# Substitutions in a minibinder designed against YajD

The target was the putative HNH nuclease YajD from Bacillota.

Target sequence: MNLYKTPKWIRKRIVILKRDEYMCRECKRYGKTTAATTVHHVIPVEKDLKLAFVNNNLLSLCASCHDAMHDRITNELTALGSLWVTRLGLSPHLEK

Starting binder sequence: SNEDEEPLLSPELGERIQKAFERAPNKELESPEFKERLVEALKRGGLSEEEARDYVEQTIEHILRKRREQQ

The predicted pose of the binder on its target:
């Protein structure tokens, strides 16, 4: 089943957008007001399914910032994506 | 999966909406006609009436607040 088509995800996405006041949280760090258009998993679902619906692992982003969080070709987190892991106090399971 | 994160809005609609908010003068942001136009665009993009209105109203409030702080 596609997680992103489920009612549970659709409801969670809106909860997170409201938590973040519909603002891109990365742009907010630099004082820029940019509307968010997606909710991003800081730790990818593929790395830890138990965090798929954890609020602290979910981040409202605009399209540009979302694209900057991982390399679509290698599927690895960028430096920017990795900084959010640290900033939110998240630990990938296998790195401990 | 290949569909790990599905955006609330398509990238094209999201860019159009963001540009509309950024370009609008304060009088336009405060007008009912502008709000209804954006609400309808968001509903066609998949949001419910309630979600679309909340998105537009919250975003307008933040933009107007930011502009006042820059005055």
């Amino acid at each position: 089943m596609n997680l992103y088509k489920t009612p549970k995800w659709i409801r969670k996405r809106i909860v997170i957008l409201k938590r973040d006041e519909y603002m891109c949280r990365e742009c907010k760090r630099y004082g820029k007001t940019t509307a968010a258009t997606t909710v991003h998993h800081v730790i990818p679902v593929e790395k830890d399914l138990k965090l798929a619906f954890v609020n602290n692992n979910l981040l409202s982003l605009c399209a540009s910032c979302h694209d900057a969080m991982h390399d679509r070709i290698t599927n690895e987190l960028t430096a920017l994506g990795s900084l959010w892991v640290t900033r939110l106090g998240l630990s990938p399971h296998l790195e401990k | 999966s290949n569909e790990d994160e599905e955006p609330l809005l398509s990238p094209e609609l999201g860019e159009r909406i963001q540009k509309a908010f950024e370009r609008a003068p304060n009088k336009e942001l405060e007008s009912p006609e502008f709000k209804e136009r954006l609400v309808e665009a968001l509903k066609r993009g998949g949001l419910s009436e309630e979600e679309a209105r909340d998105y537009v109203e919250q975003t307008i409030e933040h933009i107007l607040r930011k502009r006042r702080e820059q005055q």

All structures and binding effects described here came from computation, not from measurement.

## 1. Pro7Lys/Leu9Asn

The starting design served as the first template, the best design so far. It had no reliable pose on the target, so its loop residues Pro7 and Leu9 had no assignable contacts. Upon Pro7Lys/Leu9Asn, the complex was predicted to form less readily. The variant also lacked a defined pose, leaving the decline unexplained, and it was discarded.

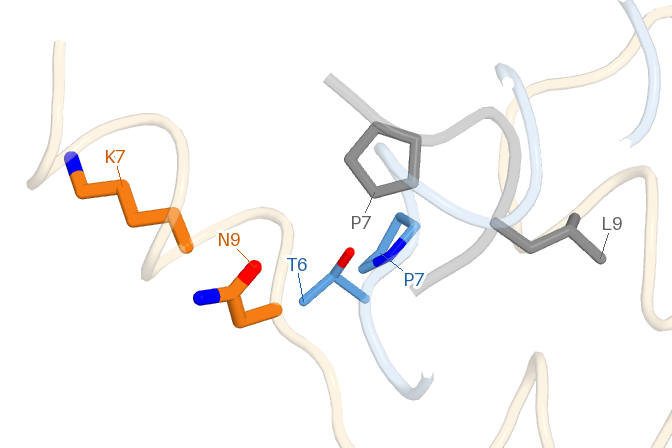
Pro7Lys/Leu9Asn near target Thr6 and Pro7, with the old binder laid onto the new pose (in close-ups, old side chains are gray, new ones orange and target residues blue). Dashes in these pictures mark polar contacts in a single prediction; a bond that most other predictions lack is treated as absent in the text.

## 2. Asp4Asn/Glu6Phe/Asp54Trp/Lys66Trp

This variant replaced charged residues in the binder's N-terminal loop (Asp4, Glu6) and fourth helix (Asp54, Lys66), none with known contacts. The predicted result was a setback. The added aromatic surface produced no credible pose, and the template was retained.

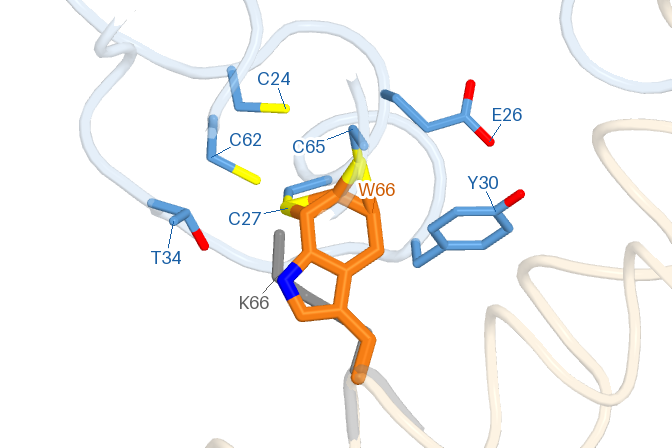
Lys66Trp near target Cys24, Glu26, Cys27 and Tyr30, with the old binder laid onto the new pose.

## 3. Ser1Gln/Glu5Asp

Binder Ser1 and Glu5, both in the N-terminal loop, had no established partners. With Ser1Gln/Glu5Asp in place, the binder was expected to bind about as well as before. The substitutions preserved polarity and charge, and the pose remained uncertain. They were not carried forward.

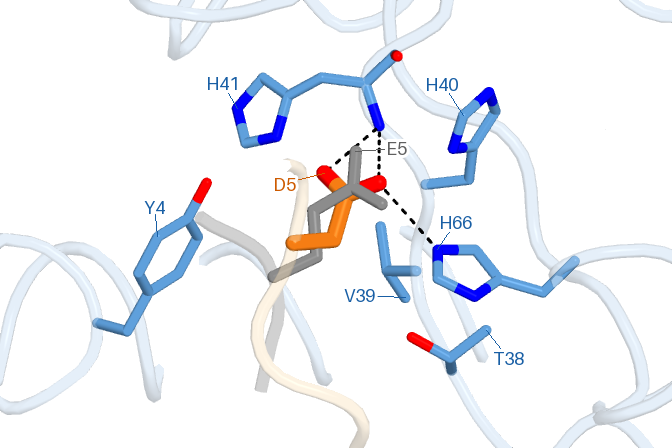
Glu5Asp with target Tyr4, Val39, His40, His41 and His66.

## 4. Glu5Leu/Glu6Ile/Pro7Ala/Glu51Met

Hydrophobic side chains replaced binder Glu5, Glu6 and Pro7 in the loop and Glu51 in the fourth helix, again without known contacts. Taken together, the substitutions appeared to disfavor binding in the model. No dependable pose emerged to suggest a cause, and the starting design remained the template.

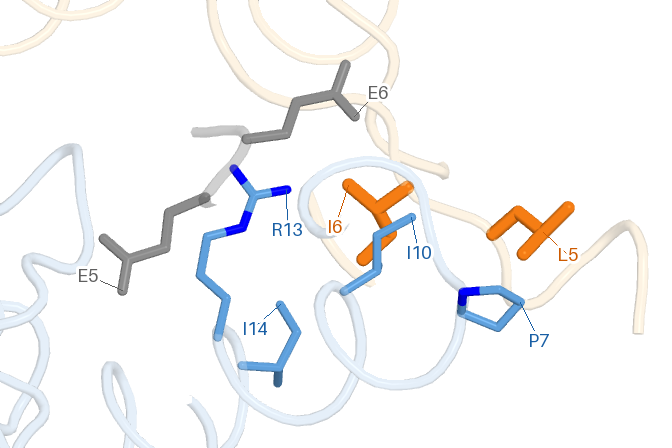
Glu5Leu and Glu6Ile near target Ile10, Arg13 and Ile14, with the old binder laid onto the new pose.

## 5. Asp4Tyr/Glu51Asn/Gln58Tyr/His62Asn

This variant altered loop residue Asp4 along with Glu51, Gln58 and His62, which lay on successive stretches of the binder's fourth helix and had no defined partners. Introduced into the template, the set greatly boosted predicted binding.

A well-defined pose appeared. Binder Tyr4 lay against target His70 and Arg72, Asn51 against target Ile14, and Tyr58 against target Glu21 and Tyr22. Binder Asn62 hydrogen-bonded to the backbone of target Glu21 and touched Met23. The tyrosines probably supplied broad packing surfaces and Asn62 a compact polar anchor, although no substitution could be credited individually. This variant became the template.

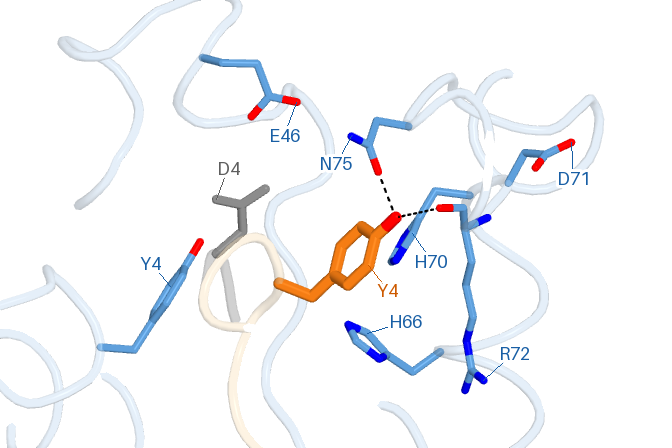
Asp4Tyr with target His66, His70, Asp71 and Arg72.

## 6. Lys66Gly

Binder Lys66, late in the fourth helix, hydrogen-bonded to the backbone of target Gly31. The sequence containing Lys66Gly was predicted to bind more loosely. Glycine lost that bond and only grazed target Thr33. The missing side chain probably explained the decline, perhaps compounded by glycine's tendency to destabilize helices. Lys66 was kept.

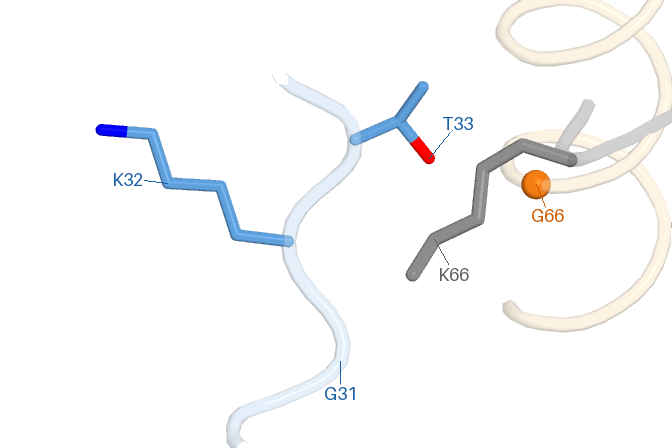
Lys66Gly with target Gly31, Lys32 and Thr33.

## 7. Leu8Lys/Asn51Gln

Binder Leu8, in the loop, packed against target Leu17 and Thr37 and shared a backbone-to-backbone hydrogen bond with Thr37. Binder Asn51 touched target Ile14. Upon Leu8Lys/Asn51Gln, the modelled complex formed far less readily and lost its defined pose. A charge at the largely nonpolar Leu8 site was a plausible cause, but the longer amide at position 51 may also have contributed. The template stood.

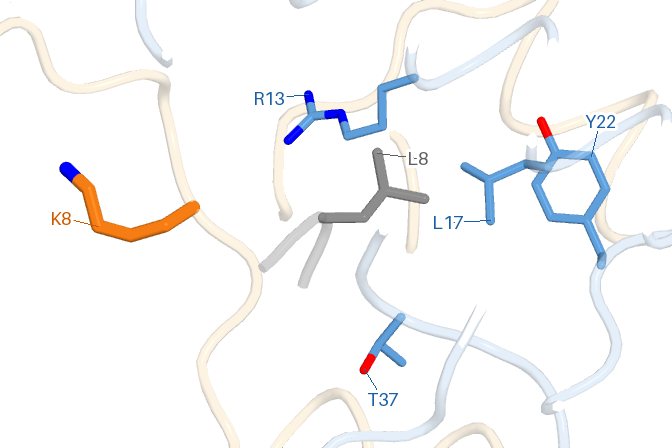
Leu8Lys near target Arg13, Leu17 and Thr37, with the variant laid onto the template's pose.

## 8. Tyr55Leu

Binder Tyr55, in the fourth helix, rested on target Tyr22 and Ala35. In the prediction, Tyr55Leu was an improvement.

Leucine kept both partners, and binder Gln18 gained a hydrogen bond to the backbone of target Thr33. Binder Glu5, however, lost its contacts with target Val39, His40 and His41. The smaller hydrophobic side chain may have let the binder settle more closely against the target's Thr33–Ala35 loop. This variant became the template.

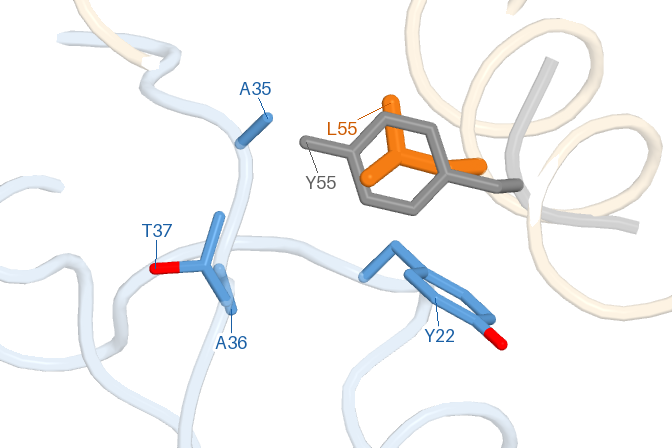
Tyr55Leu with target Tyr22, Ala35, Ala36 and Thr37.

## 9. Tyr4Leu/Gln18Asn/Leu55Lys/Tyr58Glu

In this template, binder Tyr4 only brushed the target's own Tyr4. Binder Gln18, in the first helix, hydrogen-bonded to the backbone of target Thr33 and Ala35. Leu55 covered target Tyr22 and Ala35, and Tyr58 covered target Lys18, Glu21 and Tyr22. With all four replaced, the binder was expected to bind much worse.

No reliable pose remained. Charged residues probably suited the packing surface around target Tyr22 poorly, especially an acid beside target Glu21, and Asn18 may have been too short to reach its partners. These effects could not be separated, and the variant was dropped.

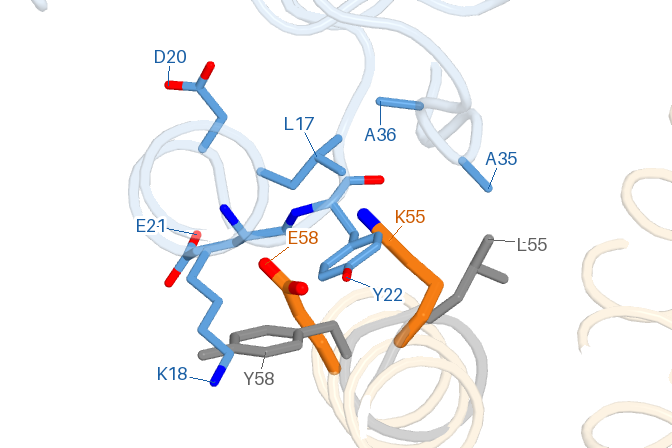
Leu55Lys and Tyr58Glu near target Lys18, Glu21, Tyr22 and Ala35, with the variant laid onto the template's pose.

## 10. Asn51His/Leu55Tyr

Binder Asn51 made only glancing contact with target Ile14 and Tyr22, while Leu55 packed against target Tyr22 and Ala35. As a pair, Asn51His/Leu55Tyr appeared to disfavor binding in the model.

His51 packed against both neighbors and hydrogen-bonded to target Tyr22, Tyr55 bonded to the backbone of target Ala36, and binder Glu5 recovered target His40 and His41. However, the bond from binder Gln18 to target Thr33 disappeared. This mirrored variant 8 and suggested that leucine suited position 55 better, although His51 may have shared responsibility. The template was retained.

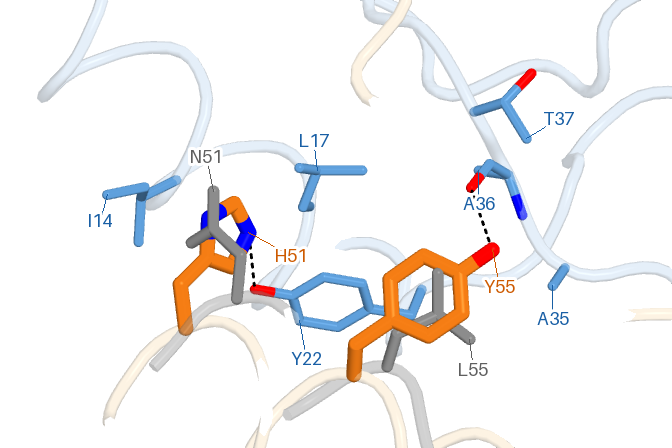
Leu55Tyr and Asn51His with target Ile14, Tyr22, Ala35 and Ala36.

## 11. Tyr4Asn/Gln18Tyr/Asp54Glu/Asn62Tyr

Binder Tyr4 had little target contact, whereas Gln18 and Asn62 hydrogen-bonded to the target backbone. Asp54, in the fourth helix, formed a salt bridge with target Lys18 and touched Tyr22. Placed in the template, the four substitutions severely impaired predicted binding. The pose became undefined. Bulky rings at positions 18 and 62 may have been unable to reproduce the close amide bonds, but neither was tested alone. The variant was discarded.

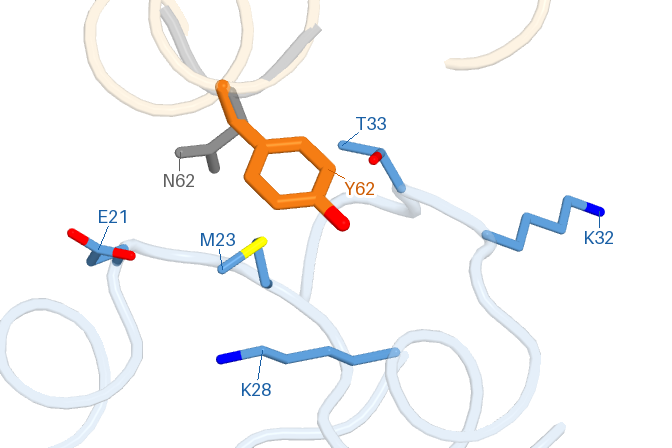
Asn62Tyr near target Glu21, Met23, Lys32 and Thr33, with the variant laid onto the template's pose.

## 12. Pro11Tyr/Asn62Ser

Binder Pro11, at the start of the first helix, packed against target Ala63, and Asn62 engaged target Glu21 and Met23. The sequence containing Pro11Tyr/Asn62Ser was predicted to bind far more loosely. It had no credible pose. Tyrosine may have crowded the Ala63 contact, or serine may have fallen short of the Glu21 backbone. The template was unchanged.

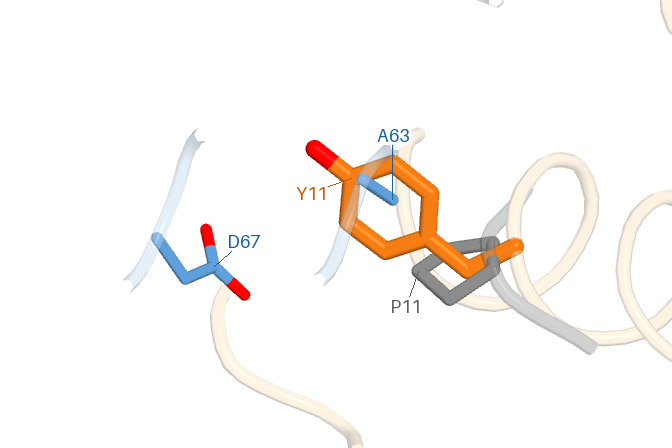
Pro11Tyr near target Ala63 and Asp67, with the variant laid onto the template's pose.

## 13. Glu5His

Binder loop residue Glu5 rested on target Tyr4 in this template. Upon Glu5His, the complex was predicted to form less readily.

His5 packed against target His40, His41 and His66 and hydrogen-bonded to His66. Binder Leu8 gained contact with target Leu17, while Leu55 lost target Ala35. These contacts did not clearly explain the decline, although an acid may complement a histidine cluster better than another histidine does. Glu5 was kept.

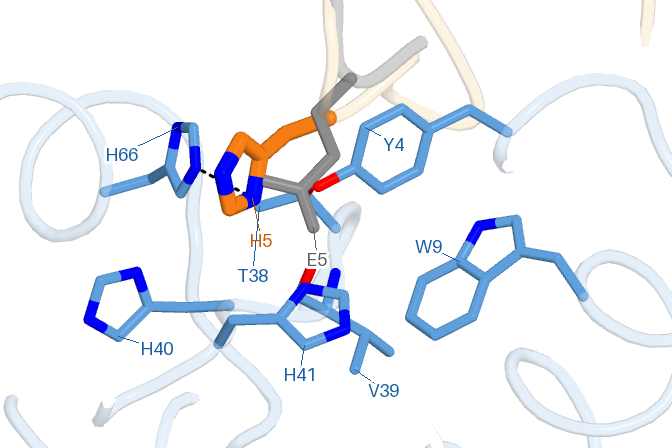
Glu5His with target Tyr4, His40, His41 and His66.

## 14. Asn2Phe/Glu5Phe

Both binder residues lay in the loop near target Tyr4, which Asn2 grazed and Glu5 packed against. The computed outcome of Asn2Phe/Glu5Phe was a large setback. The variant had no dependable pose and was dropped. Large nonpolar rings may have suited this polar region poorly, though their individual effects were unknown.

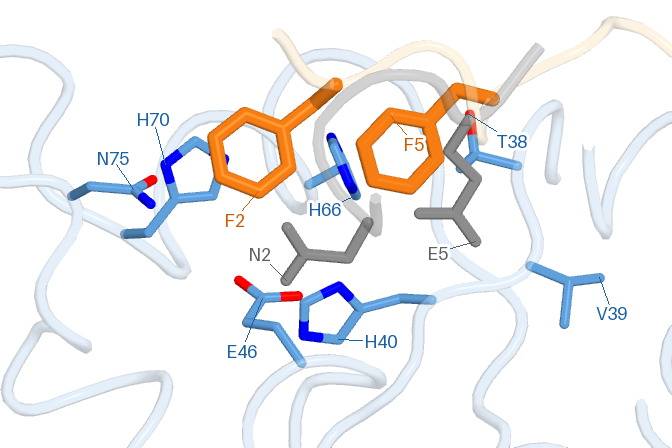
Glu5Phe and Asn2Phe with target His40, Glu46, His66 and His70.

## 15. Glu6Lys/Asp54Asn

Binder Glu6, in the loop, lightly touched target Lys5, while Asp54 paired with target Lys18 and packed against Tyr22. With Glu6Lys/Asp54Asn in place, the binder was expected to bind better.

Asn54 retained the Tyr22 packing without the salt bridge, and Lys6 only skimmed target Arg13 and Thr38. Binder Glu5 regained target Val39 and His40 and its hydrogen bond to the His41 backbone. The benefit may thus have come indirectly from a repositioned loop, but it could not be assigned to either substitution. This variant became the template.

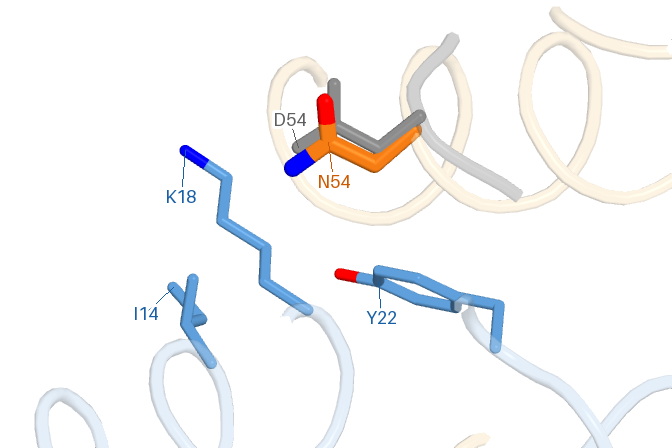
Asp54Asn with target Ile14, Lys18 and Tyr22.

## 16. Glu5His/Asn51His

Binder Glu5 now packed against target Tyr4, Trp9, Val39, His40 and His41 and hydrogen-bonded to His41 and His66. Binder Asn51 hydrogen-bonded to target Tyr22. Taken together, the two histidine substitutions appeared to disfavor modelled binding strongly.

His5 was left with target Tyr4 and a backbone hydrogen bond to His66, and His51 packed against target Leu17 and Tyr22 without a hydrogen bond. Binder Thr59 gained target Ala35, but Leu8 lost target Thr37, including the backbone pairing, and Glu50 lost target Ile14. The rings probably displaced neighboring parts of the interface. The template was retained.

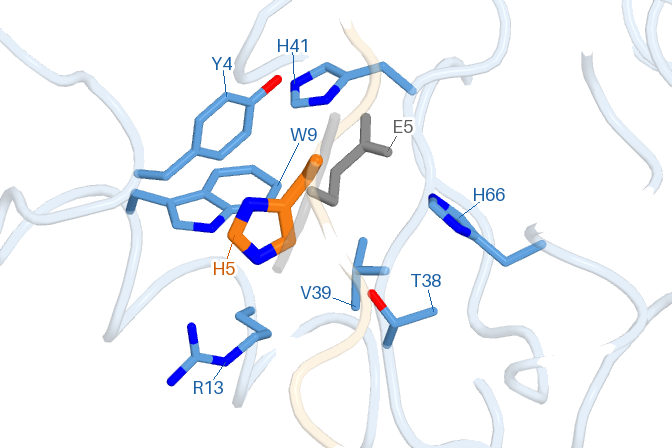
Glu5His with target Tyr4, Trp9, Val39, His41 and His66.

## 17. Glu5Asn/Pro25Ser

Binder Glu5 held the same network around target His41, whereas loop residue Pro25 had no persistent target contact. Introduced into the template, Glu5Asn/Pro25Ser left predicted binding essentially unaltered.

Asn5 touched target Tyr4 and hydrogen-bonded to the Val39 backbone, and Ser25 made no lasting contact. The extensive Glu5 network therefore seemed replaceable by a smaller polar interaction. The variant was not adopted.

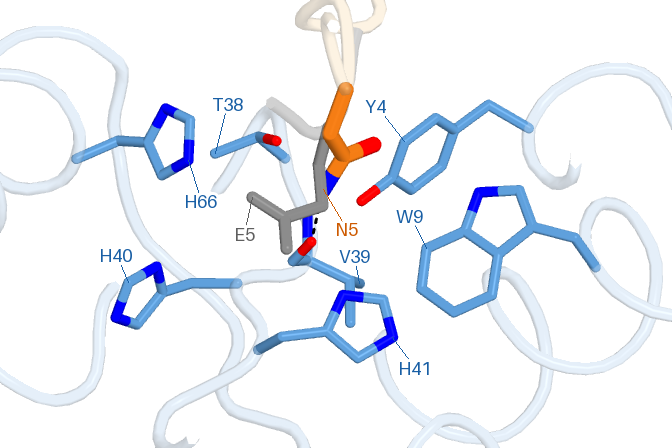
Glu5Asn with target Tyr4, Val39, His41 and His66.

## 18. Glu5Ile/Glu50Arg/Leu55Phe/Tyr58Met

Binder Glu5 engaged the target's histidine cluster, and Glu50, in the fourth helix, formed a salt bridge with target Arg11 and touched Ile14. Leu55 and Tyr58 both packed against target Tyr22. The sequence containing all four substitutions was predicted to bind far more loosely.

The defined pose was lost. Arg50 would be expected to repel target Arg11, Ile5 could form no side-chain hydrogen bonds, and the other substitutions reshaped the packing around Tyr22. Any of these could have contributed, and the variant was discarded.

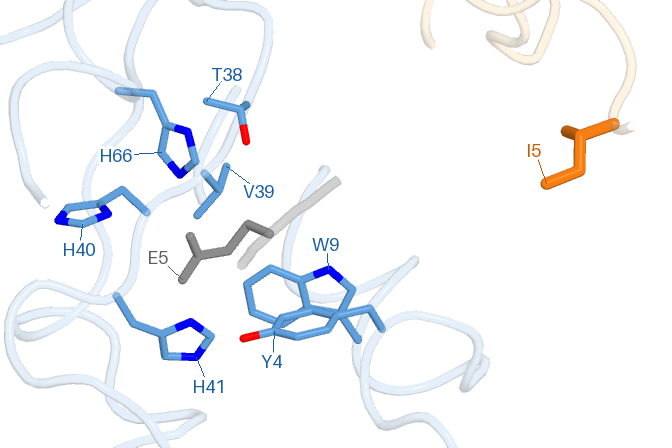
Glu5Ile near target Tyr4, His40, His41 and His66, with the variant laid onto the template's pose.

## Final design and target preferences

Variant 15 was the best design overall, with far better predicted binding than the start and a confidently modelled interface. It carried Asp4Tyr/Glu6Lys/Glu51Asn/Asp54Asn/Tyr55Leu/Gln58Tyr/His62Asn.

Final binder sequence: SNEYEKPLLSPELGERIQKAFERAPNKELESPEFKERLVEALKRGGLSEENARNLVEYTIENILRKRREQQ

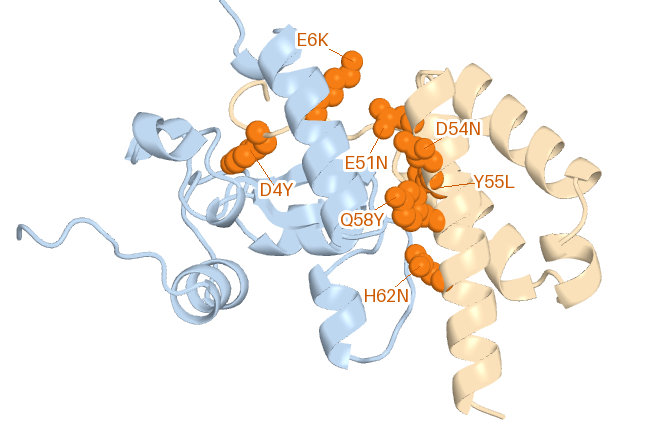
The final complex, with the target in pale blue, the binder in pale orange and side chains differing from the start as orange spheres.

The predictions favored a fourth helix that surrounded target Tyr22 with uncharged side chains: leucine at binder position 55, tyrosine at 58 and small amides at 51 and 54. Binder salt bridges flanked this patch, from Glu50 to target Arg11 and from Arg65 to target Glu21. Polar side chains able to reach the target backbone completed this side, with Gln18 bonding to Thr33 and Ala35, Asn62 to Glu21, and Lys66 to Gly31.

At the binder's N-terminus, the favored arrangement placed Tyr4 against target His70 and Arg72, hydrophobic Leu8 and Leu9 on target Thr37, and compact Pro11 on target Ala63. Position 5 was best served by glutamate or asparagine near the target's histidines.

Single substitutions argued against histidine at binder position 5, tyrosine at 55 and glycine at 66. Less directly, combined substitutions argued against charges at 8, 55 and 58, charge reversal at 50, nonpolar residues at 5, histidine at 51, bulk at 11, and replacing the amides at 18 and 62. Overall, the predictions favored closely fitting side chains that preserved the backbone hydrogen bonds over larger ones that merely added local contacts.